Substitutions in a nanobody against a bacterial cyclic nucleotide-binding domain-containing protein

The target is a bacterial cyclic nucleotide-binding domain-containing protein: MLWETLGRWKRSSPELDRIQFLKTVPFFDRLSNRQLKTVSDIMFERNYDTDESIFEEGQPGAALFLILDGKIAIEIFRETSTRLAVLERGAFFGEMALLDDTPRSANARALEPTRTLALYRNDLNGLMDRHARTACQIYRSLASMIGDRLRSTNELVQMKISADTARLE

The starting nanobody, numbered sequentially along its chain, is: QLQLVESGGGLVQAGGSMRLSCAASGSITDSLMGWHRQAPGKQRELVAAIKGEVTLYDDSVKGRFTISRDNTKNTVYLQMNSLKVEDTAVYYCARISLSPDSGYDYWGQGTQVTVSS

Predicted complex (target, then binder):
């Protein structure tokens, strides 16, 4: 019983399972298998119990988190808690930390037991020294995502401005 | 991963009506959801958005299109009335992630709407 769990699972699973999982995440679409191994080697598993905080609004950001299993709520608090999203396996959050150490813009809380892979900004920066092409692909994916967000924001702002203008008329 | 699946598209005559549905594999209750469209040779554009009870519309569809949601079915709808040939496009459902640190957008695969004169 115990030897089946320890020996065979550990020998065949962790690295290969992680690389196969990373292949399914759109953020890593441009990376080869070798590049995925390089990234995998600098990611760390971080696990959380139900209701445990991963990070809180206002804290300095240090890492992006990728969900292996479980559920994460992204929330803001003003007078009451407002849930912005519920994220599951294959989603990531905390991505702004890869750019700089600006404060977290929301809270991230586990809704159930949750396993994550953390990619730390300093480790990604270190990757630039030895694996510049791989690091470049990650920054390229982040830039593309931020660009998409900017376009969506611009569209919503224009709709809001138009709605407000019509109301005043 | 959250999956979004659009349905309800097809061929319709100008002046007609059509209702698109977007089924989500998980809860969308707290999410900002949108309907986008991409006409041939044009950039994809947001046409309607909903968060909670608040809705916003592009001027080109205001008064003709209505976005709504059924949180118990994890489904978002787009009711399209008084359709015009210019409304011909592939329509995409999205969960829009505007907040920093909340990850990327989720997109459906799209459903074709063709409005004939």
């Amino acid at each position: 019983m115990l030897w089946e769990t320890l020996g065979r699972w550990k020998r065949s699973s962790p690295e290969l399972d992680r690389i196969q999982f990373l292949k399914t995440v759109p953020f890593f679409d441009r990376l080869s298998n070798r590049q995925l191994k390089t990234v995998s080697d600098i990611m760390f598993e971080r696990n959380y119990d139900t209701d445990e905080s991963i990070f809180e609004e206002g804290q300095p950001g240090a890492a992006l988190f990728l969900i292996l299993d479980g559920k994460i709520a992204i929330e803001i608090f003003r007078e009451t808690s407002t849930r912005l999203a519920v994220l599951e396996r294959g989603a990531f959050f905390g991505e702004m930390a890869l750019l700089d150490d600006t404060p977290r813009s929301a809270n991230a809380r586990a809704l159930e037991p949750t396993r994550t892979l953390a990619l730390y900004r300093n480790d990604l920066n270190g990757l630039m020294d030895r694996h510049a092409r791989t690091a470049c692909q990650i920054y390229r994916s982040l830039a593309s995502m931020i660009g998409d967000r900017l376009r969506s924001t611009n569209e919503l702002v224009q709709m809001k401005i138009s709605a407000d203008t019509a109301r005043l008329e | 991963q959250l999956q979004l699946v659009e349905s309800g598209g097809g061929l319709v005559q100008a002046g007609g009506s059509m209702r698109l549905s977007c089924a989500a594999s998980g809860s969308i209750t707290d999410s900002l959801m949108g309907w986008h469209r991409q006409a041939p040779g044009k950039q994809r554009e947001l046409v309607a958005a909903i968060k909670g009870e608040v809705t916003l519309y592009d001027d080109s569809v205001k008064g003709r299109f209505t976005i709504s949601r059924d949180n118990t079915k994890n489904t978002v709808y787009l009711q399209m009335n008084s359709l015009k040939v210019e409304d011909t496009a592939v329509y995409y459902c999205a969960r829009i992630s505007l907040s920093p640190d909340s990850g990327y957008d989720y997109w459906g695969q799209g459903t074709q709407v063709t409005v004939s004169s």

All structures and binding outcomes here are computed predictions, with no experiments behind them.

The first candidate is G103→H in the binder's CDR3, where the glycine backbone hydrogen-bonds to target E95 and R149. Now, when it comes to this substitution, predicted binding gets far worse. The histidine rests against target F92 and M145, but the glycine's hydrogen bonds disappear, along with those from binder S97 and P100. The loop probably cannot fit this side chain without shifting its backbone.

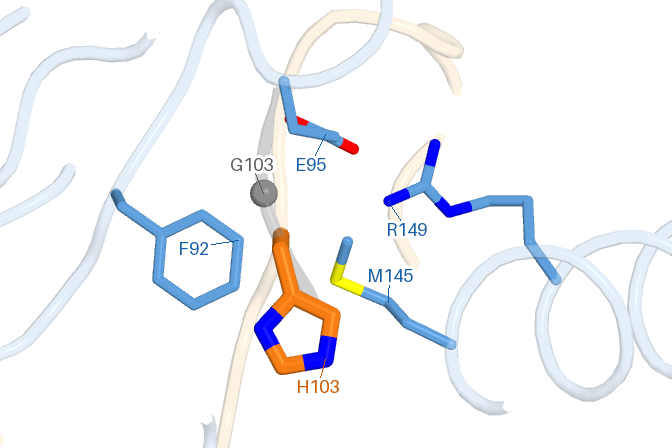
G103→H, with the old residue in gray, the new one in orange, and target F92, E95, M145 and R149 in blue. In every panel, a dashed line is a polar contact in that particular model; only those that persist from model to model count as bonds in the text.

Y57→F removes the hydroxyl from a CDR2 tyrosine that only grazes target M159. The modelled interaction is essentially unaffected. Phenylalanine brushes M159 just as lightly, suggesting that the hydroxyl contributes little. The starting design remains the parent sequence, since only improvements are carried forward.

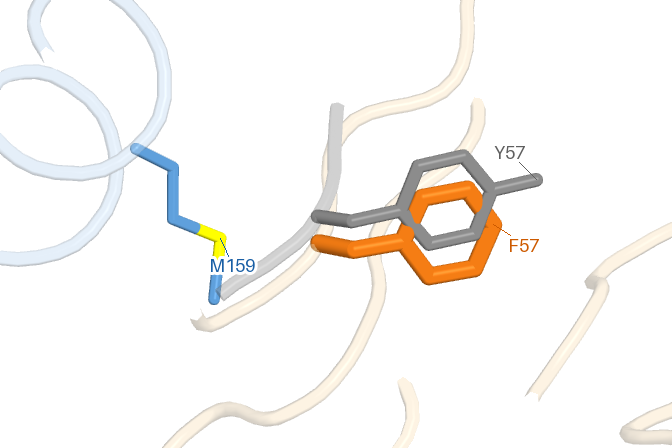
Y57→F beside target M159.

L98→Y replaces a CDR3 leucine that lies against S152, T153 and L156 on a target helix. If I had to sum up the prediction in a word, it'd be neutral. The tyrosine only skims target L84, R149, T153 and L156, and binder S97 loses its hydrogen bond to R149. New contacts from binder Q1, D30 and L32 to target T24, V86 and L156, respectively, may make up the difference.

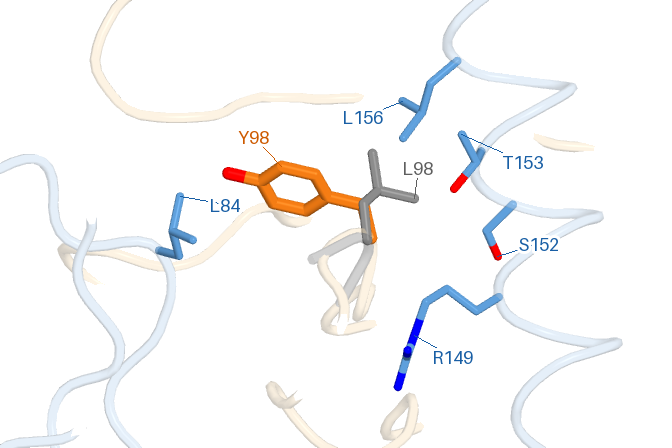
L98→Y with target L84, R149, S152, T153 and L156.

S97→Y changes the neighboring serine, whose backbone hydrogen-bonds to target R149. The binder bearing it is predicted to underperform the parent sequence. The hydrogen bond survives and the ring adds packing against target A85 and L87, so the contacts don't explain the drop. Touching more of the target is no guarantee of a better design.

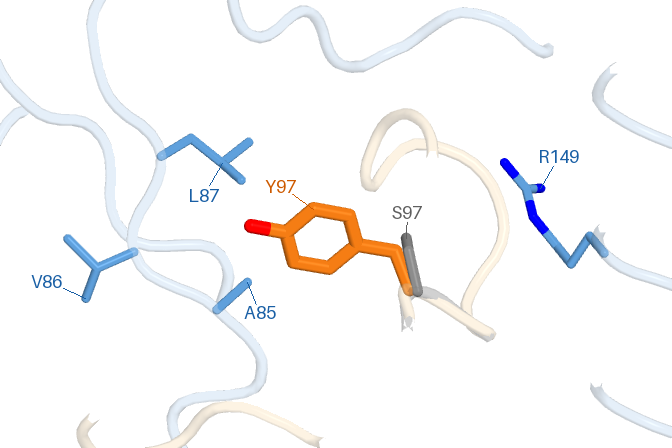
S97→Y with target A85, V86, L87 and R149.

Over in CDR1, S31→G removes a side chain that makes only glancing contact with target L84. Here, predicted binding stays about where it was. The glycine has no consistent partner, binder S102 comes away from target I74, and binder Y104 loses its hydrogen bond to target G90. These contacts appear to be fairly dispensable.

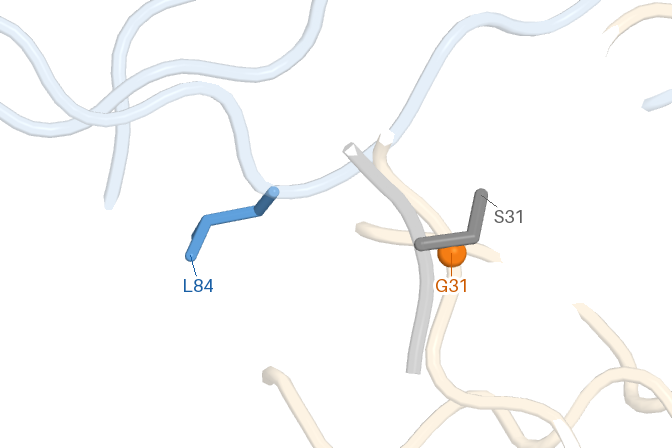
S31→G near target L84.

P100→F swaps out a CDR3 proline that nestles against target M96 and S105 and hydrogen-bonds to S105 through its backbone. The computed interaction suffers. Phenylalanine keeps that bond and the M96 contact but no longer packs against S105, while binder L98 loses touch with target S152. My reading is that a compact, rigid residue suits this bend better than a projecting aromatic ring.

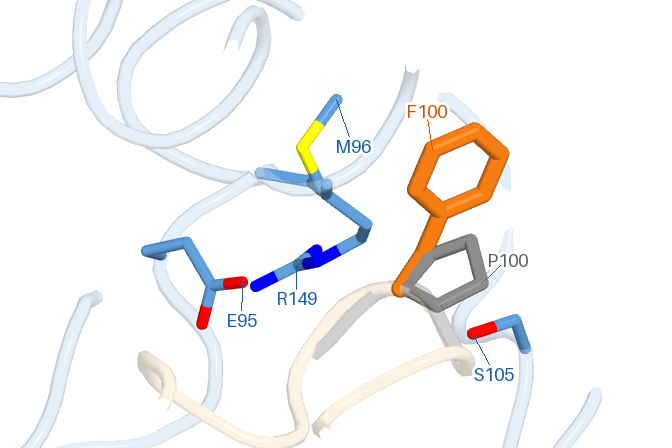
P100→F with target E95, M96, S105 and R149.

D101→P acts on a CDR3 aspartate that hydrogen-bonds along the target's G94, E95 and M96 stretch, sits against G94 and M96, and forms a salt bridge with target R104. It also lies close to the like charge of E95. Summed up briefly, the prediction is far worse. No reliable bound arrangement emerges, so there are no new contacts to read. Proline has neither a carboxylate nor a backbone NH, and likely dismantles a polar network that anchors the loop.

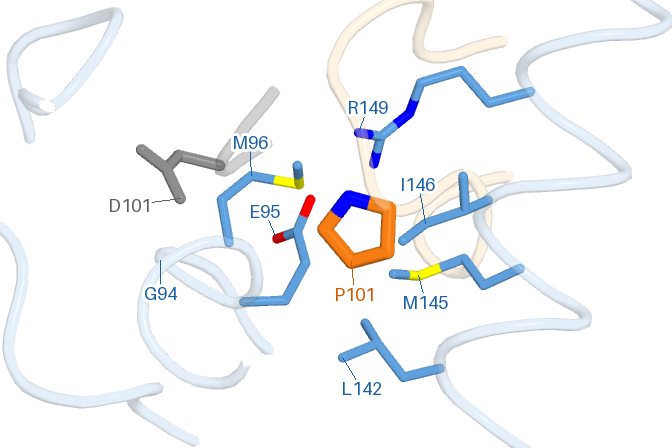
D101→P laid onto the parent sequence's pose, with target G94, E95, M96, M145 and R149.

Y104→I replaces a CDR3 tyrosine that presses against target P26, F92 and M145 and hydrogen-bonds to the backbone of target G90. This candidate is expected to perform much like the parent sequence. Isoleucine retains only the F92 and M145 contacts, while binder D101 gains a hydrogen bond to the backbone of target S105. Covering that hydrophobic patch seems to matter more than reaching G90.

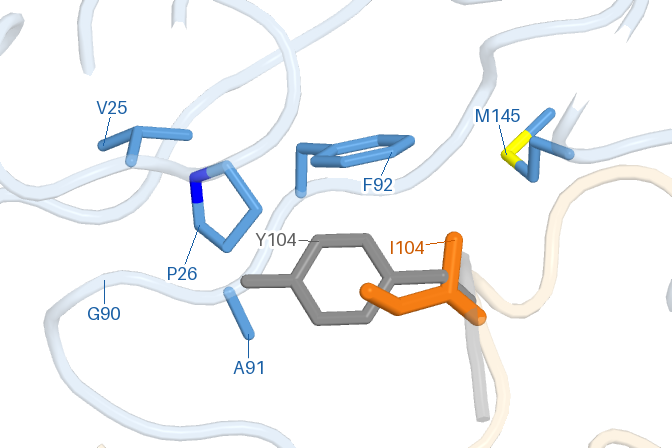
Y104→I with target V25, P26, G90, A91, F92 and M145.

G103→T puts a small, branched side chain on the glycine whose backbone bonds to target E95 and R149. With this substitution, modelled binding gets much worse. Threonine hydrogen-bonds to E95 and contacts target M96, but the R149 bond goes. Binder L98 also leaves target S152 and L156, and binder P100 loses its bond to target S105, although binder L32 and D101 gain some packing. As with histidine, the likely trouble is that the loop needs glycine's small size or backbone freedom.

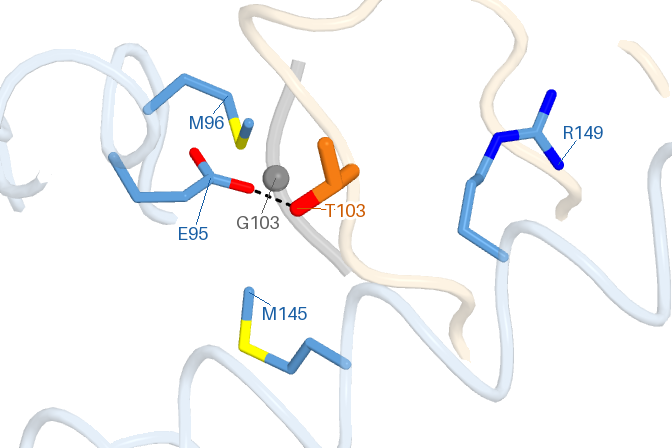
G103→T, with the old binder laid onto the new pose, beside target E95, M96, M145 and R149.

Y104→P returns to the tyrosine that covers target P26, F92 and M145 and bonds to G90. The predicted interaction suffers badly, and the binder can no longer be placed on the target with confidence. Since isoleucine is tolerated here, losing the aromatic ring is unlikely to be the whole cause. Proline's constrained backbone probably distorts CDR3.

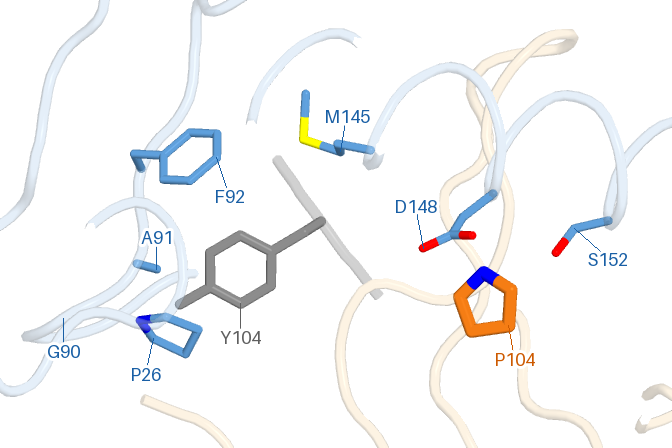
Y104→P laid onto the parent sequence's pose, with target P26, G90, A91, F92 and M145.

L56→P alters a CDR2 leucine that leans on M159 and K160 in the target helix. In a word, the prediction is neutral. Proline holds on to M159 and gives up K160. This peripheral position apparently asks for little beyond a modest nonpolar contact, and its backbone seems able to accept proline.

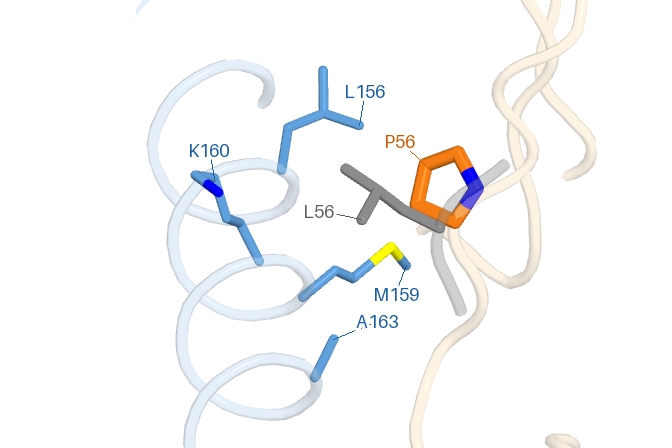
L56→P with target L156, M159, K160 and A163.

Y104→F takes the hydroxyl off the tyrosine that bonds to target G90 and lies against P26, F92 and M145. The binder bearing it is predicted to outperform the parent sequence, and becomes the new parent. The ring stays on F92 and M145, and binder D101 gains a hydrogen bond to the backbone of target S105, although binder Q1, S97 and P100 lose backbone bonds. Isoleucine brings the same D101 bond without an improvement, so I suspect the benefit comes from a flat, wholly nonpolar ring fitting this greasy patch.

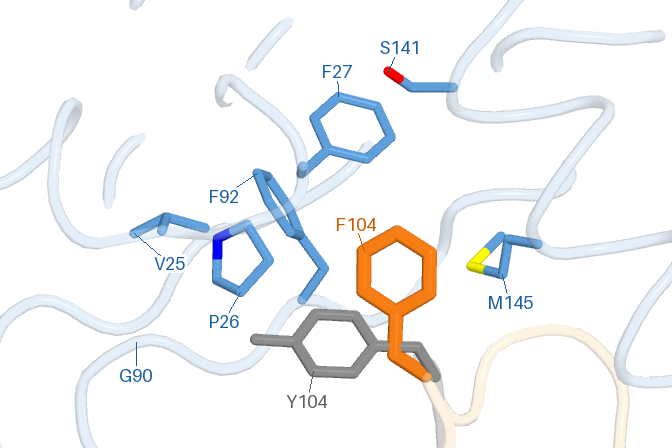
Y104→F with target P26, F27, G90, F92 and M145.

With F104 now in the binder, P100→W replaces the proline tucked against target M96 and S105. When it comes to this candidate, computed binding gets far worse. Tryptophan touches M96 and makes a backbone hydrogen bond to S105, but loses the packing there. The bonds from binder D101 to target S105 and binder G103 to target E95 also go. Together with the phenylalanine result at this position, that suggests bulk here unsettles the surrounding loop.

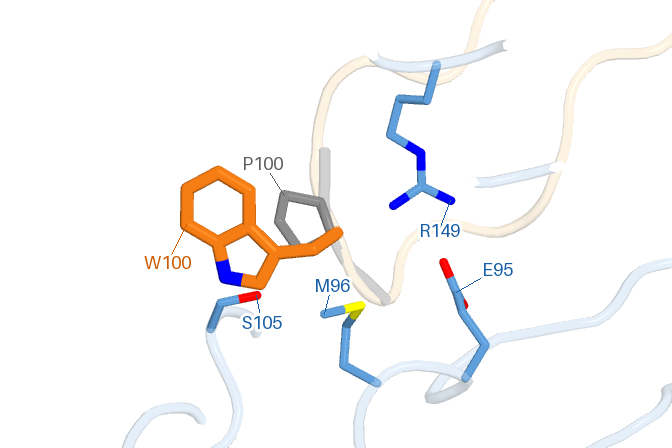
P100→W with target E95, M96, S105 and R149.

D30→W exchanges a CDR1 aspartate that, in the current parent sequence, rests against target R83 and forms a salt bridge with it. The predicted interaction is largely unaffected. Tryptophan lies across target R83 and V86, while binder D105 loses a hydrogen bond to target S152. Broader packing may roughly repay the lost polar contacts, and the aspartate stays.

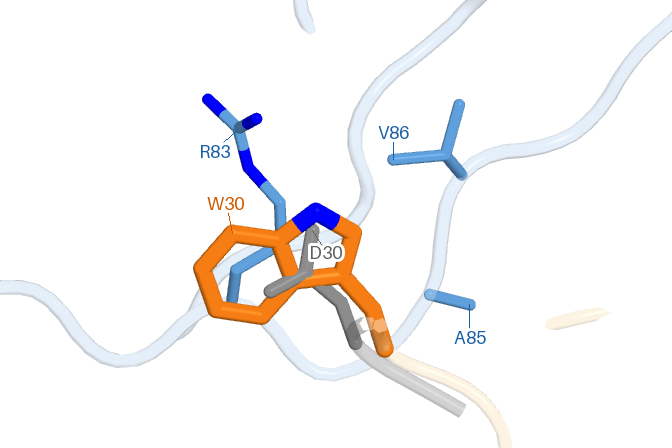
D30→W with target R83, A85 and V86.

S99→Y enlarges a CDR3 serine that scarcely reaches target L84, E95 and R149. If I had to give the prediction one word, it'd be better, and the substitution is kept. The tyrosine settles against target I76, L84, S105 and A106 and hydrogen-bonds to target R78. Binder S97 regains its backbone bond to R149, while binder D105 loses its bond to target S152. The ring likely fills space that serine leaves empty, with a polar partner available at the edge.

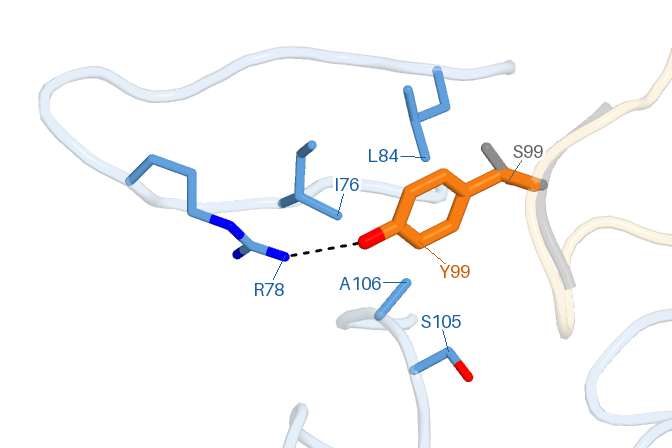
S99→Y with target I76, R78, L84, S105 and A106.

The best design overall is S99→Y + Y104→F, which has a confidently modelled interface and is predicted to bind better than the start: QLQLVESGGGLVQAGGSMRLSCAASGSITDSLMGWHRQAPGKQRELVAAIKGEVTLYDDSVKGRFTISRDNTKNTVYLQMNSLKVEDTAVYYCARISLYPDSGFDYWGQGTQVTVSS

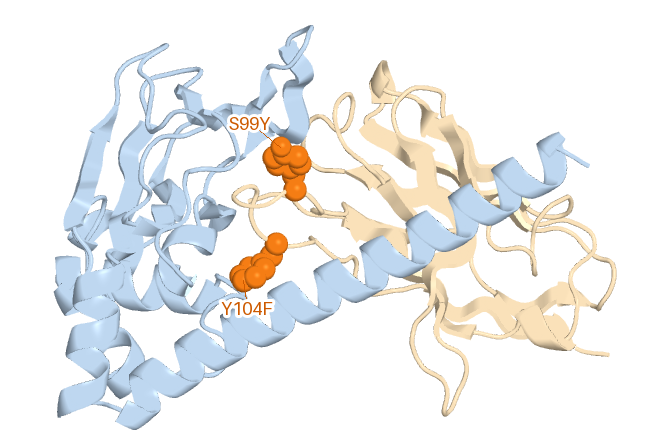
The whole final complex, with the target in pale blue, the binder in pale orange, and the S99→Y + Y104→F side chains as orange spheres.

For this target, the predictions favor a binder whose CDR3 combines a polar anchor with well-placed aromatic rings. The anchor is binder D101, whose carboxylate meets the backbone of target E95, M96 and S105 and the charge of target R104. Around it, the binder does best with a compact proline at 100 and a glycine at 103, whose backbone reaches target E95 and R149. Position 99 favors tyrosine, lying against target I76 and L84 and bonding to R78. Position 104 favors a hydrophobic side chain over target F92 and M145, with phenylalanine the best of those tried.

Binder L46, L56 and L98 add nonpolar contact along the target helix from S152 to K160, though L46 is untested. Binder positions 30, 31, 56, 57 and 98 each accept the substitution tried without a clear gain. What the predictions argue against is tyrosine at 97, large aromatics at 100, proline at 101 or 104, and adding a side chain at 103.